# Fitting an antibody Fv to a Streptomyces zinc-finger protein

The site posed a problem of mixed chemistry. Its strands and a glycine-rich turn offered nonpolar side chains and exposed backbone, with charged residues close by, so a binder had to cover the greasy surface without burying polar groups unpartnered. The target was a transcription factor zinc-finger domain-containing protein from Streptomyces, possibly a single domain of it.

Target sequence: MSQTPDFLDGNAAAGELQSVFGTDMTMASGRCRGCDEEMVLAQAHAYLGGPGMVLRCPGCEGVLMRLVRSPSQMWLDAGGLAYVQMPVPA

Starting Fv: VH: EVQLVESGPALVKPTQTLTLTCSFSGFSLSDGVVLVSWIRQPPGKALEWLALIDLDESDNYITYSSSLKTRLTISKDTSKSQVVLTMTNMDPVDTATYYCARLAFQPLTLTFAFDLWGRGTLVTVSS VL: QPVLTQPPSASGTPGQRVTISCSGSSSNIIQVGISWYQQVPGTAPKLLIYGDDERPSGVPDRFSGSKSATSASLAISGLQSEDEADYYCAAFVYGRSDSVVFGGGTKLTVL

Predicted starting complex, target first:
């Protein structure tokens, strides 16, 4: 098996997710649309180090979320999640 | 005019280091999410991806083909509009046409695609 | 190592419809979006389809793309002699290595 996985856990995405949602999202939860698994986003597999970020389901590796960033805009695709449950911002 | 132009030697001897330069023009580095990739094609064979570098100056995203990563180095000089690939320890099996290509984000689909290719440069590795 | 697999060859006669498949080693590689490239012998590849099914300006509408969970397809309707070329699928998968994957290519012969 791989000696160095190509992903990090979802805590590595905390800064990116906070920049999008305005709050700490590491303990937010959601459901994978592909396999119906529920998880805390901290448990997702994060792929960082590119023109954005990808979060994948820890159970099936389906894409949950993609974020692409330019100097002036960003694009969020969360179509792999049936929902995201998060605290109400202060 | 938007284009990419590959330059470098046509003939390299075994064990030598190949240096290829991709010169790009006609597009703004600040207008979108754009990367440059090197891809090669041995005569009569399939495309083989080599390396990728993000053109954003605030980002040092670089990836390599895992099978070749110990031989490859990719770098950029955005002030000269150039991307450079070096490949060490060349062998006759590395004879190929080498392309540079632009990998660009397509907002309509939220996907990346190679929307611009250079014409390619043939590199022959022979004693 | 993510892999995209294509048949090595395909053929058809003028006017026919031909499909070329692109199968992923997992659904994960197909999910990120597939692009297709045409390479006429002796020339550089040219983008034909992006985002599974979108045509860039200048590509005839007889070229179309589609996708299922584990595979993508390129269809060419109204086949013409100039469609004789090699066709490649590709994906950009995020990661620290092997972030671009090309299929092995399909040589289309027009009979």
């Amino acid at each position: 098996m791989s000696q160095t996985p190509d992903f990090l856990d979802g805590n590595a995405a905390a800064g990116e997710l906070q920049s999008v949602f305005g709050t700490d999202m590491t303990m937010a939860s959601g459901r994978c649309r592909g396999c119906d698994e529920e998880m805390v986003l901290a448990q997702a597999h994060a792929y960082l180090g590119g023109p954005g970020m990808v979060l994948r389901c820890p159970g099936c590796e389906g894409v949950l979320m993609r974020l692409v960033r330019s100097p002036s805009q960003m694009w969020l695709d969360a179509g792999g999640l049936a929902y995201v449950q998060m605290p109400v911002p202060a | 005019e938007v284009q990419l132009v590959e330059s470098g030697p046509a003939l390299v001897k075994p064990t030598q280091t190949l240096t290829l330069t991709c010169s790009f023009s006609g597009f703004s580095l600040s207008d979108g999410v754009v990367l440059v990739s090197w891809i090669r094609q041995p005569p009569g064979k399939a495309l083989e991806w080599l390396a990728l570098i993000d053109l954003d100056e605030s980002d040092n995203y670089i990836t390599y083909s895992s099978s070749l990563k110990t031989r490859l180095t990719i770098s950029k000089d955005t002030s000269k509009s150039q991307v450079v690939l070096t490949m060490t320890n060349m062998d006759p099996v590395d004879t190929a046409t080498y392309y540079c290509a632009r990998l660009a984000f397509q907002p309509l689909t939220l996907t990346f695609a190679f929307d611009l290719w250079g014409r390619g440069t043939l590199v022959t590795v022979s004693s | 190592q993510p892999v995209l697999t294509q048949p090595p060859s395909a053929s058809g006669t003028p006017g026919q419809r031909v499909t070329i498949s692109c199968s992923g080693s997992s659904s994960n590689i197909i999910q990120v979006g597939i692009s297709w490239y045409q390479q006429v012998p002796g020339t550089a590849p040219k983008l034909l389809i992006y985002g599974d099914d979108e045509r860039p300006s200048g590509v005839p509408d007889r070229f179309s793309g589609s996708k299922s969970a584990t595979s993508a397809s390129l269809a060419i309707s109204g086949l013409q002699s100039e469609d004789e070329a090699d066709y490649y699928c590709a994906a950009f998968v995020y990661g620290r290595s092997d972030s671009v994957v090309f299929g092995g290519g399909t040589k289309l012969t027009v009979l």

All structures were computed, and every statement about binding came from a prediction of the interface, not a measurement. Binder residues are marked HC (heavy chain) or LC (light chain), and target residues carry no prefix. Numbering is sequential along each chain and follows no antibody scheme. Each variant was made from, and compared with, the best design so far, called the template.

## 1. LC Gln31Leu

In the starting design, LC Gln31 in CDR-L1 hydrogen-bonded to the backbone of target Val63. With leucine in its place, the variant ranked about the same, and the template was kept. Leucine cannot make that side-chain bond and found no stable contact, which suggested that the bond contributed little.

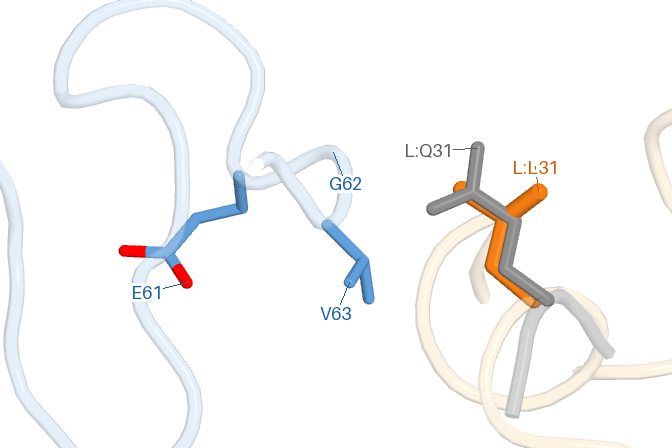
LC Gln31Leu is shown with the old side chain in gray, the new one in orange, and target Glu61, Gly62 and Val63 in blue. Throughout, dashed lines are the polar contacts of just the one model drawn; the discussion ignores those that don't recur across predictions.

## 2. LC Asn28Phe

Phenylalanine replaced LC Asn28, a CDR-L1 residue that lay against Glu61 and hydrogen-bonded to the backbone of Glu61 and Gly62. The change was predicted to weaken binding and was dropped. The ring made no lasting contact with the target. A small amide probably suited this exposed backbone better than a bulky group with no donor or acceptor.

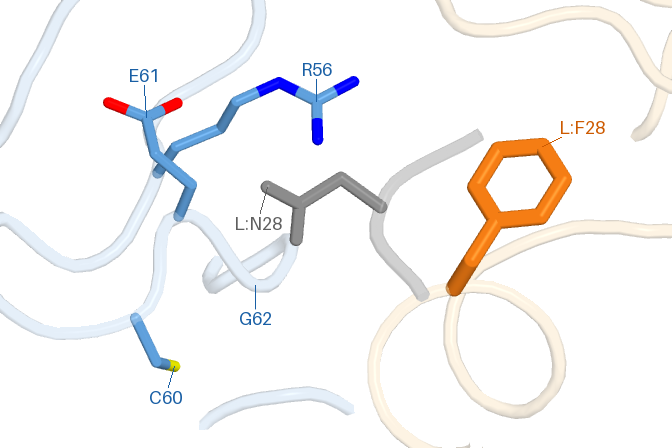
LC Asn28Phe is shown beside target Arg56, Cys60, Glu61 and Gly62.

## 3. LC Gly95Thr

LC Gly95 in CDR-L3, which only grazed Asp6, became threonine. By the model, the variant was about as likely to bind as the template, which stayed. Threonine rested against Asp6 and Tyr47, but LC Phe92 lost its contact with Pro51, so gain and loss may have cancelled.

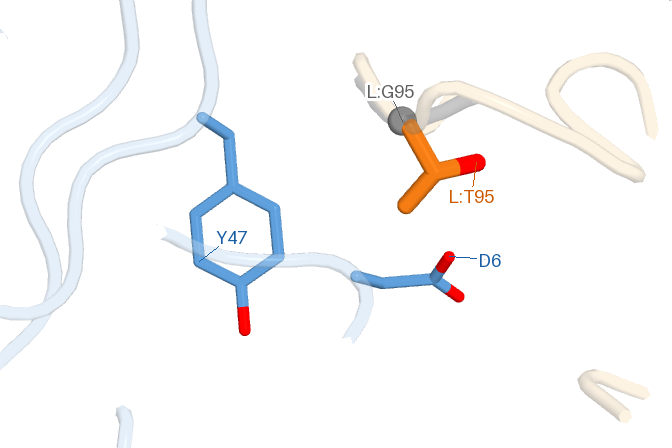
LC Gly95Thr is shown with target Asp6 and Tyr47.

## 4. HC Phe112Gly

This change removed the ring of HC Phe112 in CDR-H3, which sat against Pro51 and Val68. The variant ranked far worse and was discarded. The model could not place the binder with confidence, so no new contacts could be read. The ring probably anchored the Fv on this nonpolar patch, although glycine may also have loosened the loop.

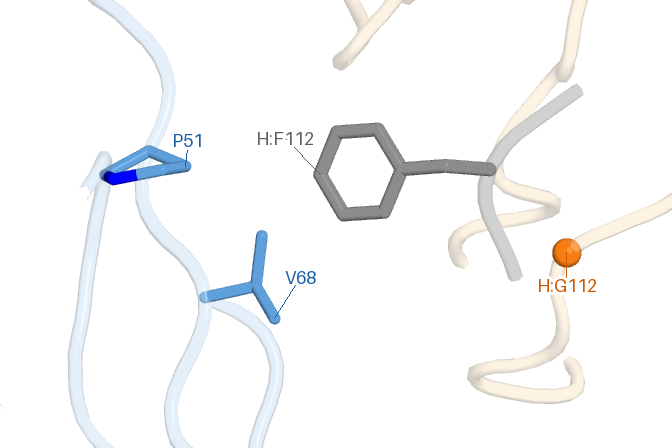
The site of HC Phe112Gly is shown with target Pro51 and Val68.

## 5. HC Leu110Gly

HC Leu110, also in CDR-H3, touched Trp75 and Asp77 while its backbone hydrogen-bonded to Arg66. Glycine here left the design less likely to bind, by the model, and was not kept. The backbone bond survived, but the packing disappeared. The cost probably came from that lost surface or from greater loop flexibility.

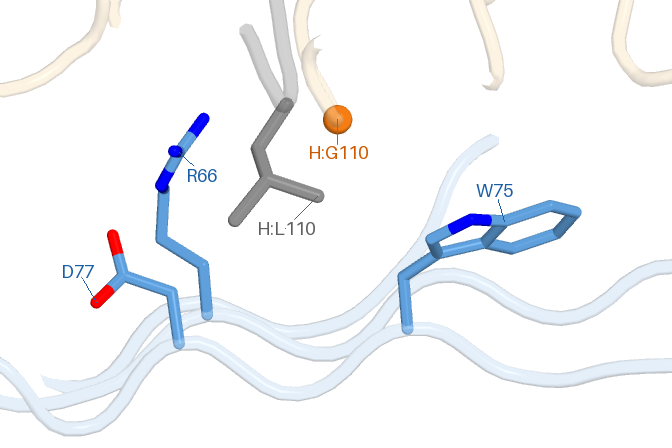
HC Leu110Gly is shown among target Arg66, Trp75 and Asp77.

## 6. LC Gln31Met

Methionine took the place of LC Gln31, the hydrogen-bond partner of the Val63 backbone. Predicted binding was essentially unchanged, and the template stood. The Val63 bond went, while the methionine backbone bonded to Arg66. As with leucine, the glutamine amide appeared dispensable.

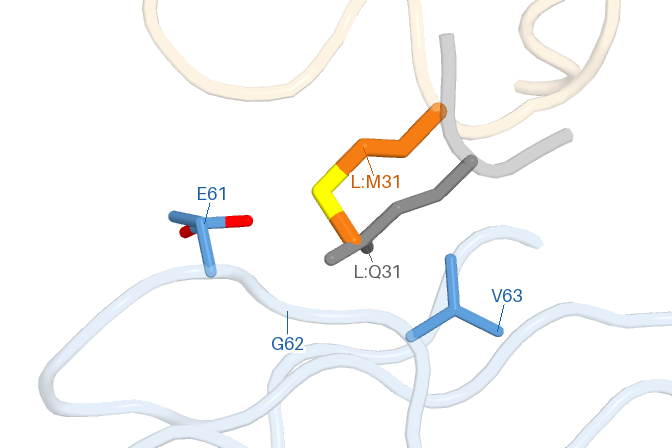
LC Gln31Met is shown near target Glu61, Gly62 and Val63.

## 7. LC Val32Phe

LC Val32 in CDR-L1, which met the target through a backbone hydrogen bond to Arg66, was enlarged to phenylalanine. The variant ranked better and became the template.

The pose shifted, and the ring settled against Val54, Arg66 and Val68 in place of the backbone bond. LC Tyr94 reached Pro51, while packing was lost between HC Leu35 and Pro51, HC Leu110 and Asp77, and LC Asn28 and Glu61. The likely gain was that a longer hydrophobic side chain covered strand surface beyond the reach of valine. Arginine can form part of such a surface, because its charged tip sits on a nonpolar stem.

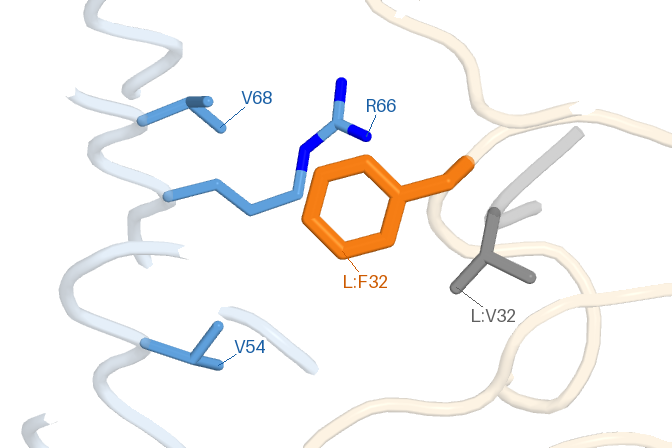
LC Val32Phe is shown with target Val54, Arg66 and Val68, with the old binder laid onto the new pose.

## 8. LC Phe32Leu

The new LC Phe32, lying on Val54, Arg66 and Val68, was exchanged for leucine. The two designs ranked about level, so phenylalanine remained. Leucine touched Val54, Val63 and Arg66 and restored the backbone bond to Arg66. LC Asn28 also regained Glu61, and LC Gln31 its bond to Val63. The position seemed to need hydrophobic reach more than an aromatic ring.

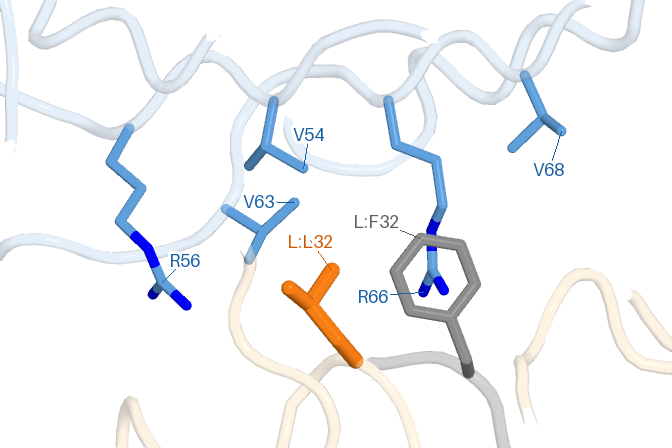
LC Phe32Leu is shown among target Val54, Arg56, Val63, Arg66 and Val68.

## 9. HC Leu110Asn

In this template, HC Leu110 leaned on Trp75 and kept its backbone bond to Arg66. Changing it to asparagine had little predicted effect on binding, and leucine was retained. Asparagine preserved the bond and lay against Asp77 instead of Trp75. Taken with the glycine variant on the earlier template, this suggested that having a side chain mattered more here than its being hydrophobic.

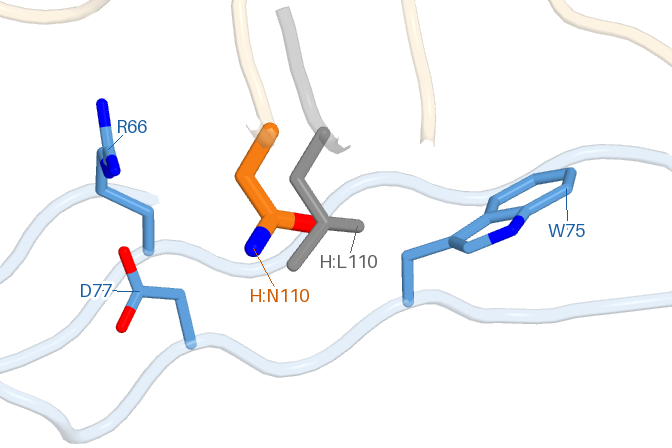
HC Leu110Asn is shown with target Arg66, Trp75 and Asp77.

## 10. LC Gln31Asp

Aspartate put a negative charge in place of LC Gln31, which now touched Val63 and bonded through its backbone to Arg66. The ranking hardly moved, and the change was left behind.

Aspartate kept the backbone bond and formed a salt bridge with Arg56. Elsewhere, the HC Ser30 backbone bonded to Ser72 and HC Leu110 regained Asp77, but LC Phe32 lost Val68. The salt bridge may only have repaid the cost of taking water from its charges, or the lost packing may have offset it.

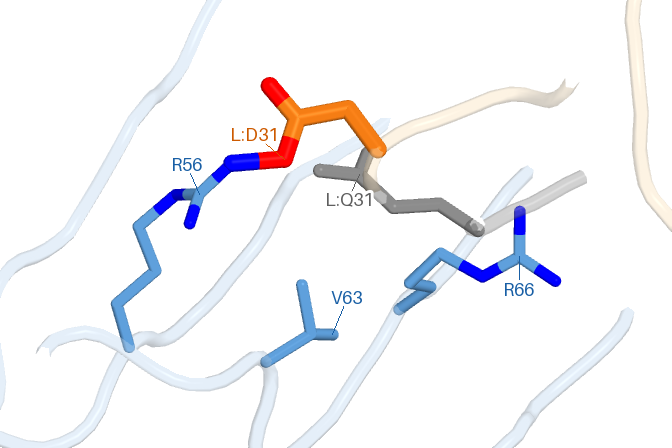
LC Gln31Asp is shown beside target Arg56, Val63 and Arg66.

## 11. LC Arg96Leu

LC Arg96 in CDR-L3, whose positive charge lay close to that of target Arg56, was changed to leucine. The model rated the variant about equally likely to bind, so arginine stayed. Leucine removed the like-charge pairing but only brushed Gln3 and Asp6. Any repulsion had probably been mild, perhaps screened by water.

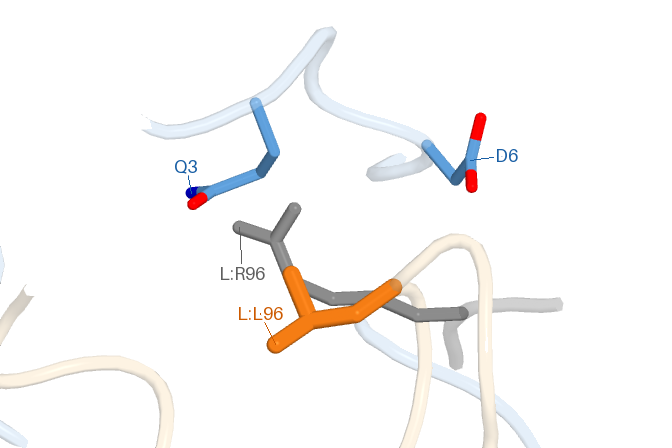
LC Arg96Leu is shown near target Gln3 and Asp6, with the old binder laid onto the new pose.

## 12. LC Tyr94Leu

Leucine replaced LC Tyr94 in CDR-L3. The tyrosine had contacted Tyr47, Pro51, Met53 and Val54, hydrogen-bonded to the Gly49 backbone, and bonded through its own backbone to Arg56. The change was predicted to strengthen binding greatly, and the variant became the template.

Leucine gave up those hydrogen bonds and nestled against Tyr47, Gly49, Gly52 and Met53. HC Leu110 recovered Asp77, and LC Asn28 gained a hydrogen bond to Arg56. Glycines let a partner approach the main chain closely, and a compact branched side chain may have fitted there better than a long, rigid phenol. The contacts alone did not explain the size of the gain.

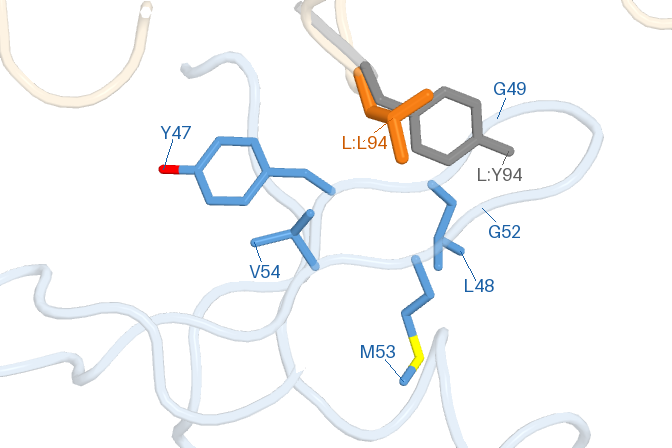
LC Tyr94Leu is shown with target Tyr47, Leu48, Gly49, Gly52, Met53 and Val54, with the old binder laid onto the new pose.

## 13. LC Ile34Val

LC Ile34 in CDR-L1, which had no persistent contact with the target, was shortened to valine. The variant ranked alongside the template and did not replace it. Valine was likewise out of contact, so the trim was probably too remote to matter.

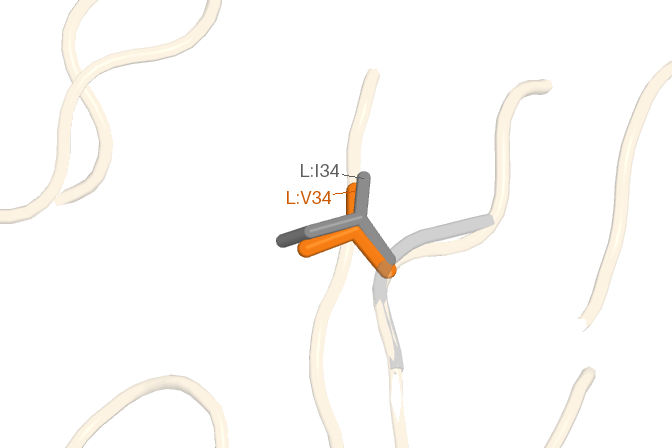
LC Ile34Val is shown with no target residue close enough to be drawn.

## 14. HC Asp59Tyr

HC Asp59 in CDR-H2, which just skimmed Gly50, became tyrosine. Binding was predicted to stay much the same, and aspartate was kept. Tyrosine lay on Gly50 and hydrogen-bonded to its backbone, while LC Leu94 traded Gly49 for Leu48. The added contacts may have been too exposed to contribute much.

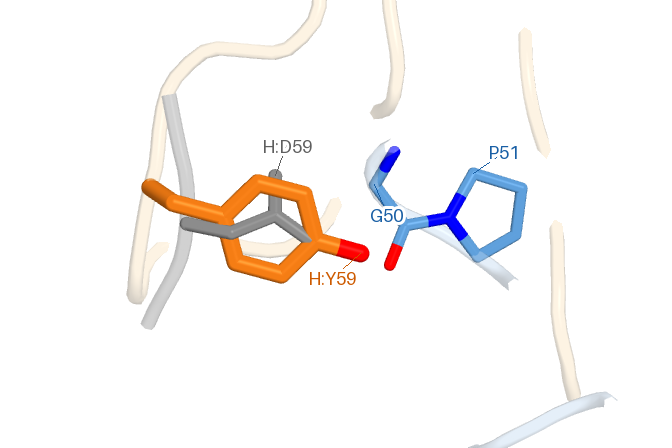
HC Asp59Tyr is shown beside target Gly50 and Pro51.

## 15. LC Phe92Trp

LC Phe92 in CDR-L3 had touched Pro51 in the starting design but held no stable contact in this template. With tryptophan there, the variant was more likely to bind, by the model, and took over as the template.

The larger ring reached Pro51, and HC Leu35 returned to the same residue. LC Ile29 met Pro5, LC Asn28 switched its hydrogen bond from Arg56 to Tyr47, and HC Pro107 left Trp75. Proline rings sit well against aromatic faces, so the broader indole probably helped enclose Pro51, though the accompanying shifts may have contributed.

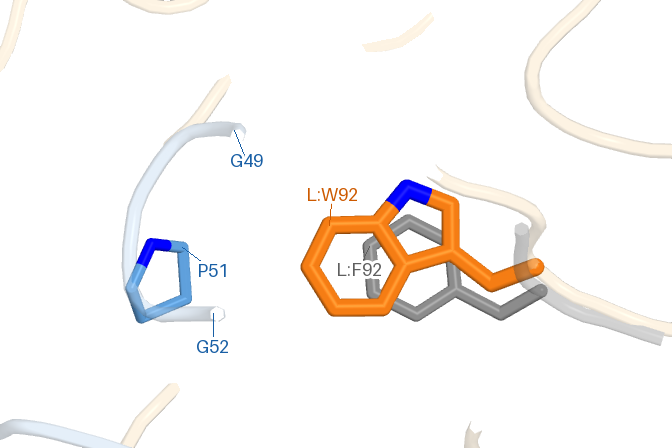
LC Phe92Trp is shown with target Gly49, Pro51 and Gly52.

## 16. HC Asp59Ser

HC Asp59, still in marginal contact with Gly50, was changed to serine. The ranking was practically unaltered, and the template stayed. Serine touched Gly50 just as faintly. Together with the tyrosine variant, this suggested that neither charge nor size counted for much here.

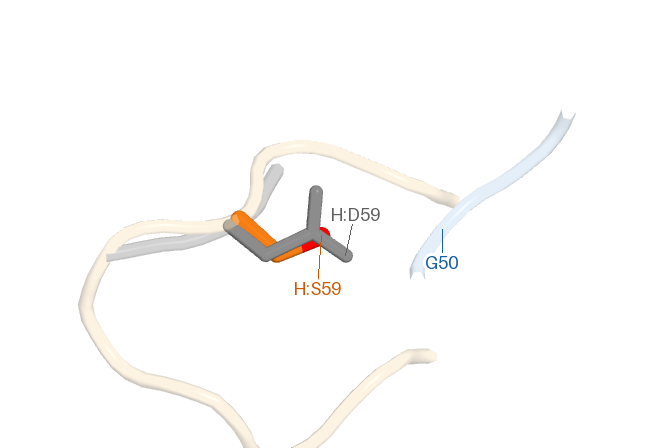
HC Asp59Ser is shown near target Gly50.

## The resulting design

The best design was variant 15, which carried LC Val32Phe, LC Tyr94Leu and LC Phe92Trp. It ranked far better than the start, and its interface was predicted with confidence.

Final Fv: VH: EVQLVESGPALVKPTQTLTLTCSFSGFSLSDGVVLVSWIRQPPGKALEWLALIDLDESDNYITYSSSLKTRLTISKDTSKSQVVLTMTNMDPVDTATYYCARLAFQPLTLTFAFDLWGRGTLVTVSS VL: QPVLTQPPSASGTPGQRVTISCSGSSSNIIQFGISWYQQVPGTAPKLLIYGDDERPSGVPDRFSGSKSATSASLAISGLQSEDEADYYCAAWVLGRSDSVVFGGGTKLTVL

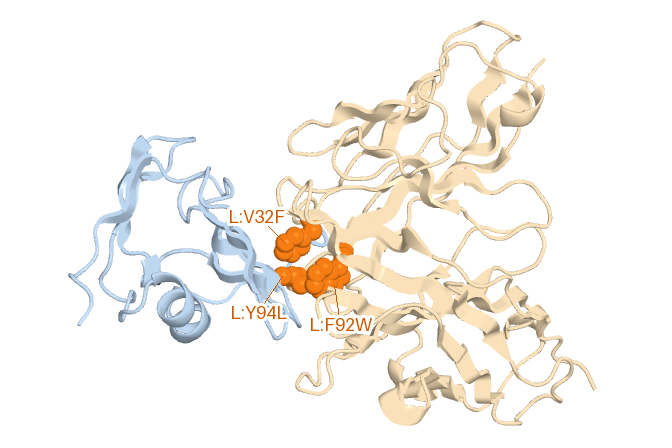
The whole final complex is shown with the target in pale blue, the binder in pale orange, and the side chains that differ from the start as orange spheres.

## What the predictions favored

The predictions favored close nonpolar packing on the target's Tyr47 to Val54 stretch and neighboring Val68. On the light chain, that meant phenylalanine or leucine at LC 32, tryptophan at LC 92 against Pro51, and leucine over tyrosine at LC 94. Fit appeared to matter more than bulk, since both larger and smaller side chains brought gains.

On the heavy chain, they favored keeping the HC Phe112 ring over Pro51 and Val68, and a side chain such as leucine or asparagine at HC 110, whose backbone bonded to Arg66. HC Val33, HC Leu35, HC Tyr61 and HC Phe105 also lined the final interface but were never varied.

The changes to avoid were glycine at HC 110 or HC 112 and, at least in the starting pose, phenylalanine in place of the small, polar LC Asn28. Adding a salt bridge at LC 31, adding a hydrogen bond at HC 59 or removing the charge at LC 96 brought no predicted advantage, whereas every gain came from refitting a side chain against the nonpolar surface.